The binder covered a largely basic, helical face of signal recognition particle protein Srp19 from Nitrososphaerota, along with neighbouring loops. Arginine and lysine side chains lay there beside a patch of tyrosine, proline and valine.

Target sequence: MKDYDHVIVWLDYFNKNLSRSQGRRLNKEYSVPSPMLDDLSAAAKMAGYTVHSTNNMVRHPRRSNQKSGYIVIPKAGPKTRVLYRIAPKLVRVANRSKKSRPVGLKN

Starting antibody Fv: VH: EVKLLESGGGLVQPGGSLKLSCAASGFKIIYNRMNWVRQAPGKGLEWIGEIIGPRGTFNYTPSLKDKFIISRDNAKNTLYLQMIKVRSEDTALYYCVRMDLLLELMDSWGQGTLVTVSA VL: QAVVTQESALTTSPGETVTLTCRSSTGAVGNGHDANWVQEKPDHLFTGLIGGTDNQGPGVPARFSGSLIGDKAALTITGAQTEDEAIYFCALGLPTPDVFGGGTKLTVL

Predicted complex (target, then binder):
């Protein structure tokens, strides 16, 4: 049994309010403000991934004073390709749900 | 306006090498999914590979992985395809293709550059 | 490696609705396959029509739509026109790499 048969996908990768040094990995055009863990999980499922688990109370390694979240999916090719397949679905899902949720500030 | 312009095709002998170029304008290739696709005479399309994002992650059709090397020059906004140890079956039109990230669409195609492999 | 299969040829008439399909050898096609539909006209003029299964490209006529039908991706042309005579390729992004089908030659008579 190997610990690296899965990929951890952080909310911060898609957070328009973060700089790349703060953990964002997608261009701001393809990111969302204050992404929600439920939306990330839904987007990953739309991209065809099985979501093994989620964690919404974990501090990100680069921002230990700020809480973030992640999902765990099976390893399925290069991580960057995984992120670029999830990003458009996350934008779509986040736009559909944003009217019922106030936009938060994160910095 | 988005434009892709391939160049560098021509006649090459089997076992030789050739480097194709794709000059992009109207957008920045560094933040995009950029692809090479080919079409042999009278045949369909074959995806060769891609380069994704600022870190430059590559992905290739497995059977072509050792024959082709994708690279780019972000300052010149230019994508490259290095072909090595070419064979006659590599004769094709070679296309540079952008995949629009939000639409997930192969929305911009170059005109293609012809590579002919002949003895 | 996945094999992507399309009808080799279809014939329709102006005004008719025609559906092209795209099947994967590895199983049912779902939204995660990100089906892409590309039109080829002479001389090697390629136009992206549909991406991500159902996202219509800007400037693509409204008569083109993408969907999932059963276990396949589908491109539907509602009210075919004579200029729709072309070759249509689908590509599926199974986990990696992307794979094109063999193309469907659509004839509009």
């Amino acid at each position: 049994m190997k610990d690296y048969d899965h990929v951890i996908v952080w909310l911060d990768y898609f957070n328009k309010n973060l700089s790349r040094s703060q953990g964002r990995r997608l261009n701001k055009e393809y990111s969302v403000p204050s992404p929600m863990l439920d939306d990330l999980s839904a987007a990953a499922k739309m991209a065809g991934y099985t979501v093994h688990s989620t964690n919404n109370m974990v501090r990100h390694p680069r921002r230990s004073n700020q809480k973030s979240g992640y999902i765990v999916i099976p390893k399925a090719g290069p991580k960057t390709r995984v992120l670029y397949r999830i990003a458009p679905k996350l934008v779509r899902v986040a736009n559909r749900s944003k009217k019922s949720r106030p936009v938060g500030l994160k910095n | 306006e988005v434009k892709l312009l391939e160049s560098g095709g021509g006649l090459v002998q089997p076992g030789g090498s050739l480097k194709l170029s794709c000059a992009a304008s109207g957008f920045k290739i560094i933040y995009n999914r950029m692809n090479w696709v080919r079409q042999a005479p009278g045949k369909g399309l074959e995806w060769i590979g891609e380069i994704i994002g600022p870190r430059g992650t590559f992905n290739y059709t497995p059977s072509l992985k050792d024959k082709f090397i994708i690279s780019r020059d972000n300052a010149k906004n230019t994508l490259y395809l290095q072909m090595i140890k070419v064979r006659s079956e590599d004769t094709a039109l070679y296309y540079c293709v952008r995949m629009d990230l939000l639409l997930e669409l192969m929305d911009s195609w170059g005109q293609g550059t012809l590579v002919t492999v002949s003895a | 490696q996945a094999v992507v299969t399309q009808e080799s040829a279809l014939t329709t008439s102006p005004g008719e609705t025609v559906t092209l399909t795209c099947r994967s050898s590895t199983g049912a096609v779902g939204n995660g396959h990100d089906a892409n539909w590309v039109q080829e006209k002479p001389d090697h003029l390629f136009t992206g029509l549909i991406g991500g299964t159902d996202n219509q490209g800007p400037g693509v006529p409204a008569r083109f739509s993408g969907s999932l039908i059963g276990d396949k991706a589908a491109l539907t042309i509602t009210g075919a026109q004579t200029e729709d005579e072309a070759i249509y390729f689908c590509a599926l992004g199974l986990p990696t790499p992307d794979v094109f089908g063999g193309g469907t030659k659509l004839t509009v008579l």

All structures and binding effects described here were predicted by computation, and none was measured. Numbering is sequential along each chain. Binder residues carry VH or VL, and unprefixed residues belong to the target.

The candidate VH Asn59Ile + VH Leu102Phe + VL Asp34Thr + VL Asn55Leu was predicted to bind about as tightly as the start. VH Phe102 kept the leucine's contacts with Tyr30 and Val91, while VL Thr34 gave up salt bridges to Arg85 and Lys89. New packing, by VH Ile59 against Pro78 and Arg81 and by VL Leu55 against Arg92, may have compensated.

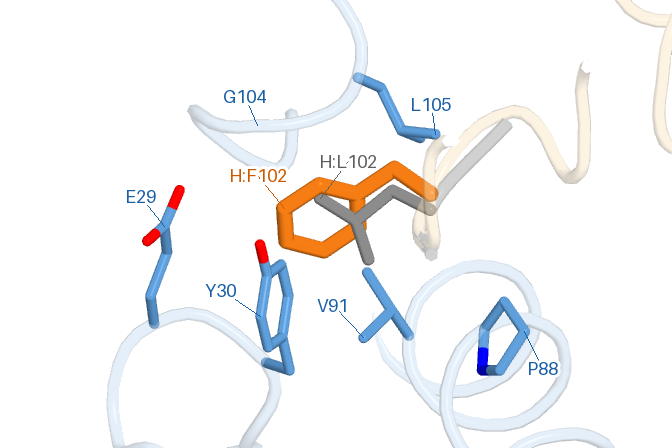
VH Leu102Phe is shown with the old side chain gray, the new one orange, and target residues including Tyr30, Pro88 and Val91 blue. The close-ups each come from a single predicted structure, whose polar contacts are dashed; some don't hold up in repeat predictions, and the text doesn't count them.

VL Gly32Ser + VL Gly93Ile left predicted affinity essentially unchanged. The serine traded a backbone hydrogen bond with Met46 for contact with Ala47, and the isoleucine added a backbone hydrogen bond to Arg85, apparently an even exchange.

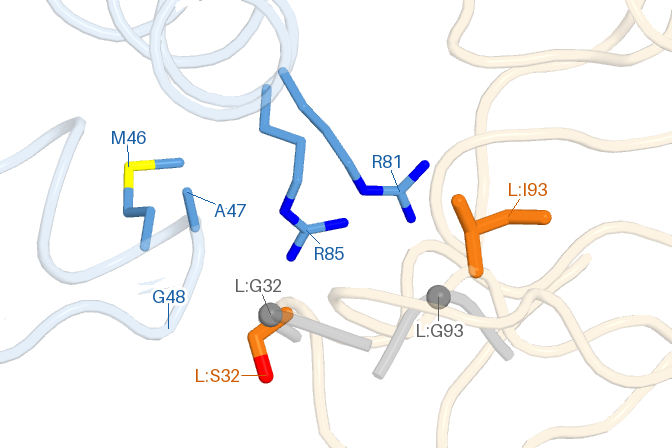
VL Gly32Ser + VL Gly93Ile appear with Met46, Ala47, Arg81 and Arg85.

VL Thr96Gln + VL Asp98Glu was expected to make little difference to affinity. VL position 96 stayed at the fringe of Arg81. The longer glutamate lost the aspartate's salt bridge to that arginine, perhaps offset by new contacts from VL Gly93 to Arg81 and VL Leu94 to Arg85.

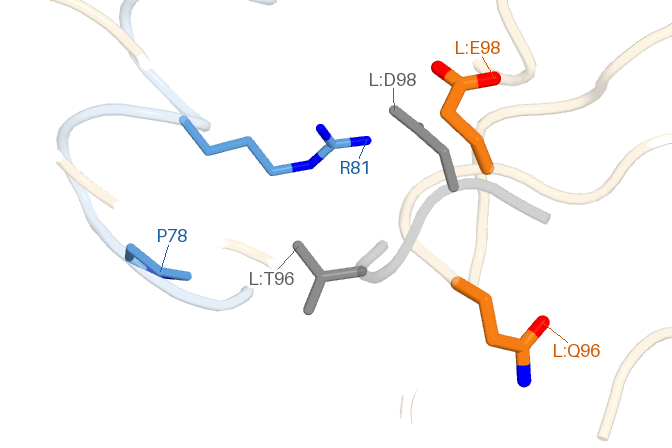
VL Thr96Gln + VL Asp98Glu are shown near Pro78 and Arg81.

VH Tyr31Gly + VH Arg55Tyr + VL Gly32Met + VL Asp34Gly was predicted to bind more weakly than the start. The glycines removed the tyrosine's packing against Arg20 and Asn27 and the aspartate's salt bridges to Arg85 and Lys89, and the binder shifted. These losses plausibly outweighed any relief from removing a positive charge near Arg25.

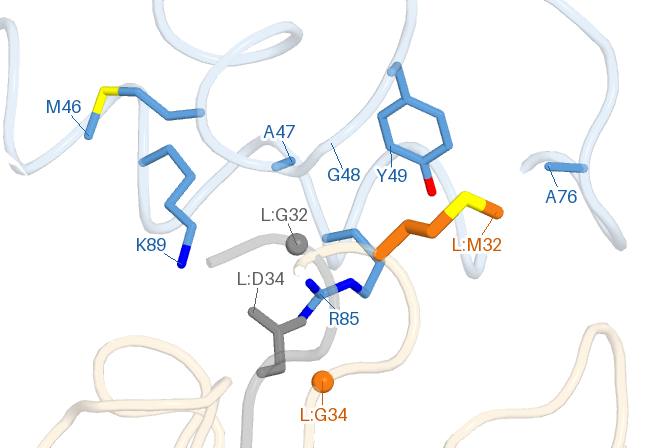
VL Gly32Met + VL Asp34Gly appear with Met46, Ala47, Arg85 and Lys89.

VH Leu101Asp + VL Asp98Trp was expected to reduce affinity greatly. The leucine had rested against Tyr30, Tyr84 and Pro88, and VL Asp98 had paired with Arg81. The candidate could not be placed reliably, so its contacts were unknown, but burying a carboxylate among those rings would probably be costly.

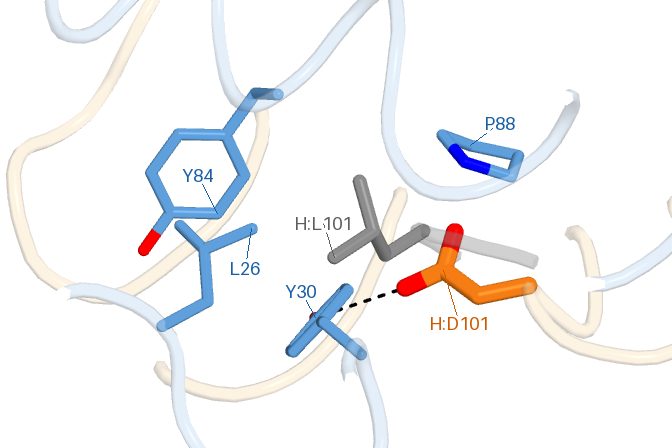
VH Leu101Asp is shown with Leu26, Tyr30, Tyr84 and Pro88.

With VH Arg33Val + VL Asp34Glu, the Fv was predicted to bind far more weakly. No dependable arrangement of the complex emerged. VH Arg33 had lain against Tyr84 despite the nearby charge of Arg81, and valine may have been too short to substitute. Alternatively, the longer acid may have fitted poorly between Arg85 and Lys89.

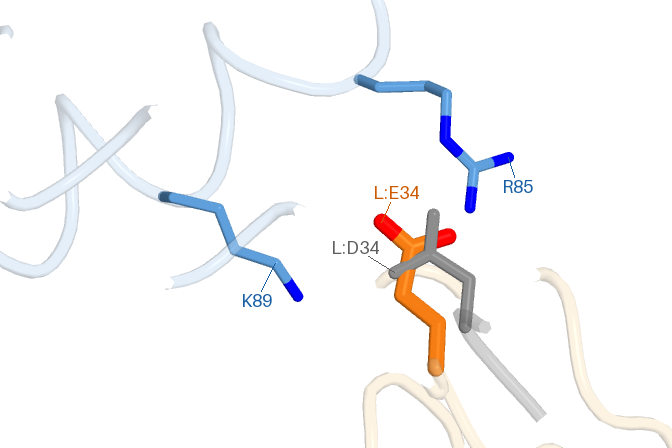
VL Asp34Glu appears beside Arg85 and Lys89.

VH Leu102Ile + VL Asp98Glu was expected to reduce affinity sharply. Isoleucine still touched Tyr30 and Val91, while glutamate again lost the Arg81 salt bridge. Because that glutamate had been tolerated alongside VL Thr96Gln, isoleucine's branching near the backbone was a possible cause, but the contacts did not explain so large a drop.

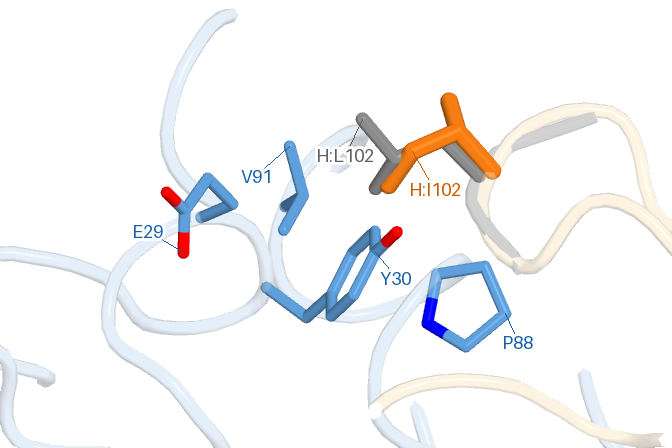
VH Leu102Ile is shown among Glu29, Tyr30, Pro88 and Val91.

VH Arg55Glu + VL Gly93Trp was predicted to bind more tightly and replaced the start as the best design so far. In CDR-H2, charge reversal turned a likely repulsion from Arg25 into a salt bridge. In CDR-L3, tryptophan lay against Arg81 and Arg85, which glycine had scarcely reached. An indole offers arginine a broad, electron-rich face, so either replacement could have contributed.

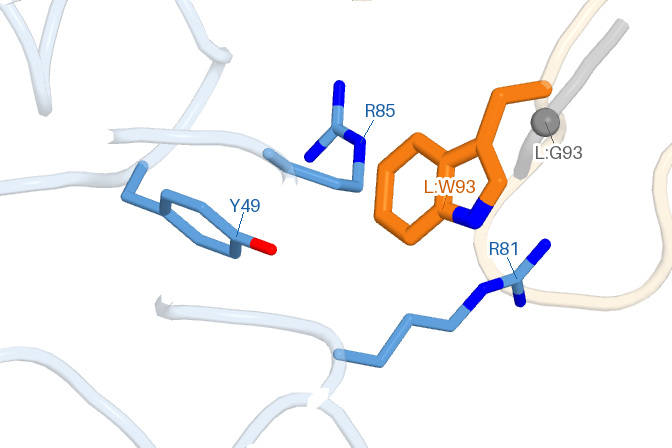
VL Gly93Trp appears with Tyr49, Arg81 and Arg85.

On that background, VH Tyr31Arg + VH Phe58Thr + VH Leu101Ile + VL Asn55Gln was expected to enhance affinity, and all four were carried forward. VH Arg31 exchanged the tyrosine's packing against Arg20 and Asn27 for a salt bridge to Glu29 and a backbone hydrogen bond to Tyr30. VH Ile101 retained Tyr30 and Tyr84 but not Pro88, VL Gln55 leaned on Arg92 where asparagine had hydrogen-bonded, and VH Thr58 made no lasting contact. Reaching an acid on this basic surface may have helped, although no replacement was tested alone.

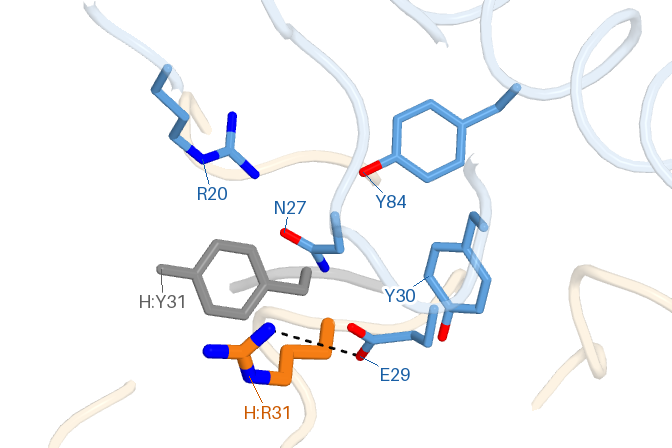
VH Tyr31Arg is shown with Arg20, Asn27, Glu29 and Tyr30.

VL Asn31Glu + VL Asp34Asn was predicted to bind much like the best design so far and was not kept. The glutamate remained peripheral to Met46 and Lys89. The asparagine replaced the salt bridges to Arg85 and Lys89 with a hydrogen bond to Lys89, suggesting that a neutral polar group could serve here.

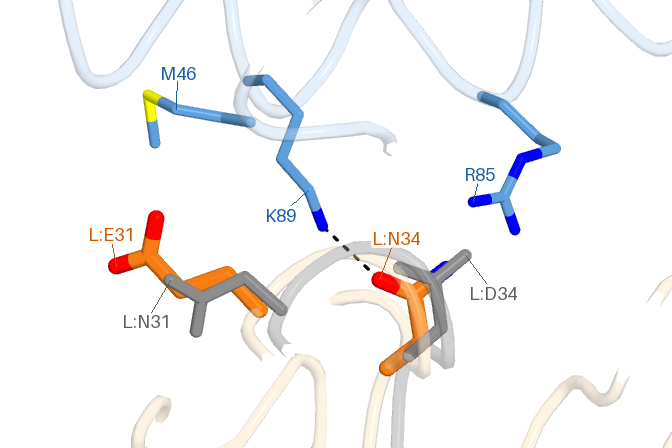
VL Asn31Glu + VL Asp34Asn appear near Met46, Arg85 and Lys89.

VH Asn59Ser + VL Asp98Trp was expected to enhance affinity and became the best design so far. Serine hydrogen-bonded to Arg81, where asparagine had only packed, and VL Thr96 gained a hydrogen bond to the same arginine. Neither residue at VL position 98 made a persistent target contact in this background, so any effect of the tryptophan was probably indirect. Its acceptance here pointed toward VH Leu101Asp as the cause of their earlier joint loss.

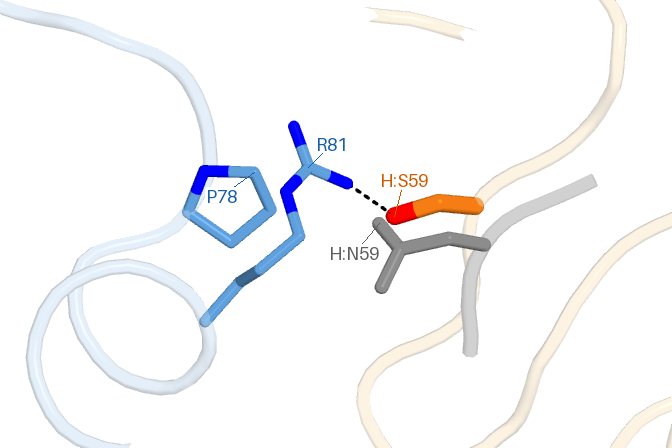
VH Asn59Ser is shown beside Pro78 and Arg81.

For VH Ile52Val + VH Pro54Asp, predicted affinity stayed about level, and neither was retained. The aspartate formed a salt bridge with Arg20, while valine touched Tyr84 instead of Thr80 and Arg81. Losing the contacts of VH Arg33 with Tyr84 and VL Thr96 with Arg81 may have cancelled any gain.

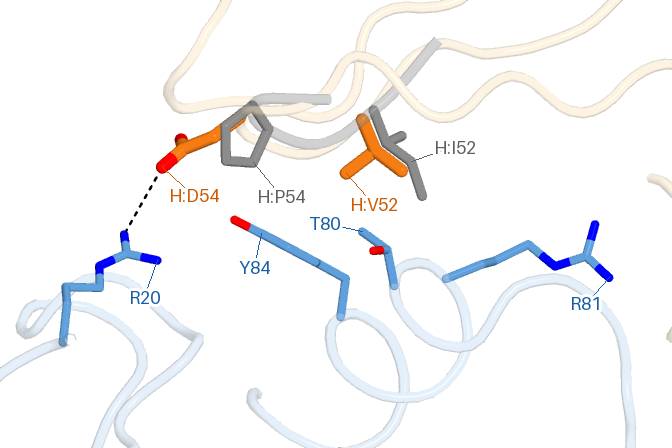
VH Ile52Val + VH Pro54Asp appear with Arg20, Thr80, Arg81 and Tyr84.

VH Ser59Asn + VL Pro95Gly was predicted to bind comparably and was set aside. The restored asparagine both packed against Arg81 and hydrogen-bonded to it, while VL position 95 had no stable contact before or after. Serine itself therefore seemed dispensable at VH position 59.

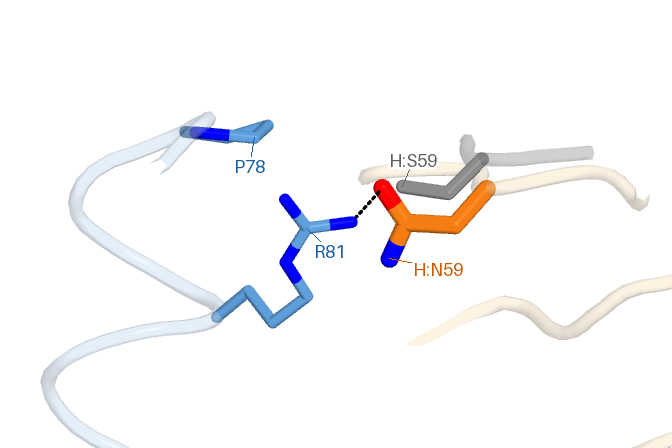
VH Ser59Asn is shown with Pro78 and Arg81.

VH Pro54Gly + VH Ile101Val + VH Leu102Met + VL Gly32Thr was expected neither to enhance nor to reduce affinity appreciably. Valine kept Tyr30 and Tyr84, and methionine extended beyond Tyr30 to Pro88 and Val91. Threonine met Ala47 and Gly48 but lost the Met46 backbone bond, and glycine gave up only a glancing contact with Tyr84. The broader packing brought no evident benefit, and the candidate was dropped.

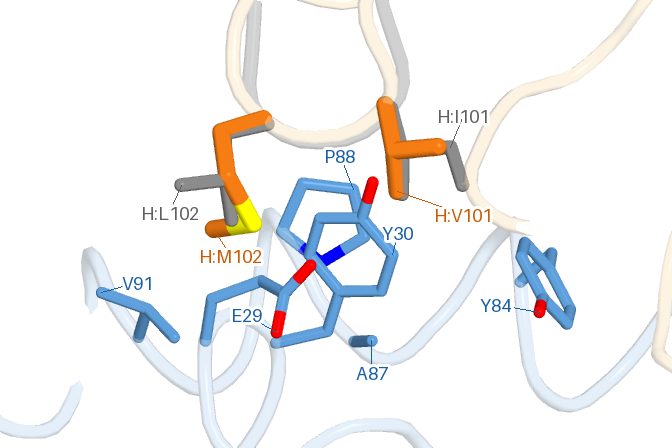
VH Ile101Val + VH Leu102Met appear among Tyr30, Tyr84, Pro88 and Val91.

VH Ile101Val + VH Leu103Ile left expected affinity about the same and was not adopted. Valine again reached Tyr30 and Tyr84, suggesting that a smaller aliphatic group sufficed. Either side chain at VH position 103 only grazed Arg92.

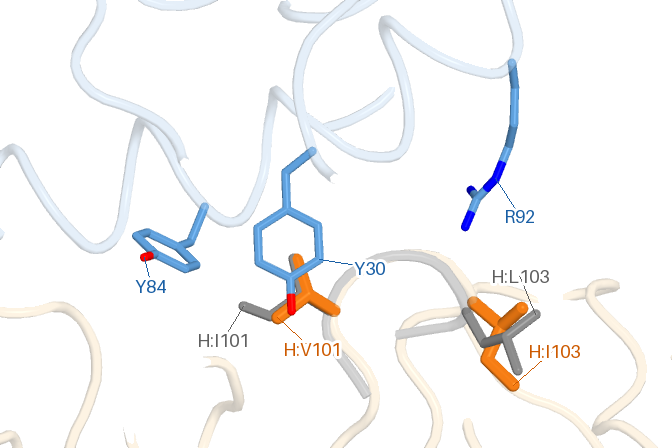
VH Ile101Val + VH Leu103Ile are shown with Tyr30, Tyr84 and Arg92.

VH Ile52Asn + VH Glu55Ser + VH Ser59Tyr + VL Gly32Trp was predicted to bind more weakly than the best design so far. The binder shifted, and the three replaced VH residues left Thr80 and Arg81 for Tyr84 or Arg85. VL Trp32 lay against Ala42 and Lys45, without the glycine's backbone bonds to Met46 and Arg85. Added bulk may have displaced the loops, though the cause was not isolated.

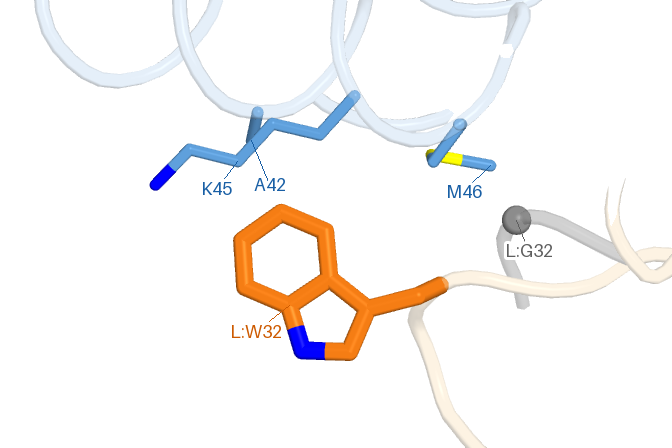
VL Gly32Trp appears with Ala42, Lys45 and Met46, with the old binder overlaid on the new pose.

The best design overall was predicted to bind far more tightly than the start, with a confidently modelled interface. It carried VH Tyr31Arg + VH Arg55Glu + VH Phe58Thr + VH Asn59Ser + VH Leu101Ile + VL Asn55Gln + VL Gly93Trp + VL Asp98Trp.

Final sequence: VH: EVKLLESGGGLVQPGGSLKLSCAASGFKIIRNRMNWVRQAPGKGLEWIGEIIGPEGTTSYTPSLKDKFIISRDNAKNTLYLQMIKVRSEDTALYYCVRMDILLELMDSWGQGTLVTVSA VL: QAVVTQESALTTSPGETVTLTCRSSTGAVGNGHDANWVQEKPDHLFTGLIGGTDQQGPGVPARFSGSLIGDKAALTITGAQTEDEAIYFCALWLPTPWVFGGGTKLTVL

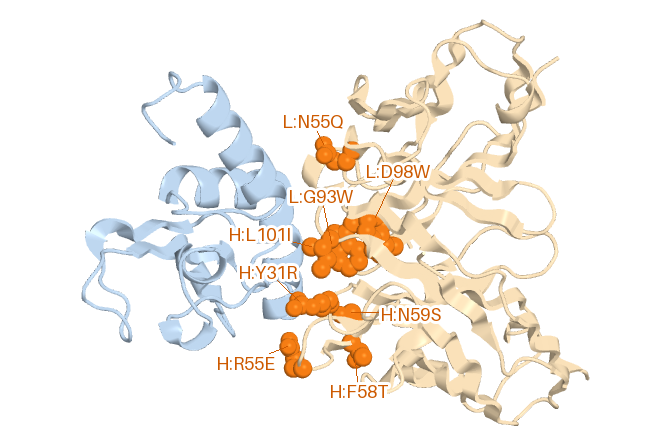
The whole final complex shows the target pale blue, the binder pale orange and side chains that differ from the start as orange spheres.

On this target, the predictions favored surrounding Arg81, Arg85, Lys89 and Arg92 with acidic, aromatic and polar partners. VH Glu50 paired with Arg81, which also hydrogen-bonded to VH Ser59 and VL Thr96, while VL Trp93 covered Arg81 and Arg85. VH Glu104 paired with Lys89 and Arg92, though neither of these glutamates was varied. VL Asp34 bridged Arg85 and Lys89, with threonine or asparagine tolerated in combination. Glutamate at VH position 55 and arginine at VH position 31 each arrived in an improved candidate, but in the final model they hydrogen-bonded to Thr80 and Tyr30, respectively, without their initial salt bridges.

Around Tyr30 and Tyr84, the predictions favored leucine, isoleucine or valine at VH position 101, and leucine, phenylalanine or methionine at VH position 102. Small residues suited VL position 32. Changes to avoid, all inferred from combined replacements, included an acid at VH position 101, isoleucine at VH position 102, bulk at VL position 32, glycine at VH position 31 or VL position 34, and the pair VH Arg33Val + VL Asp34Glu.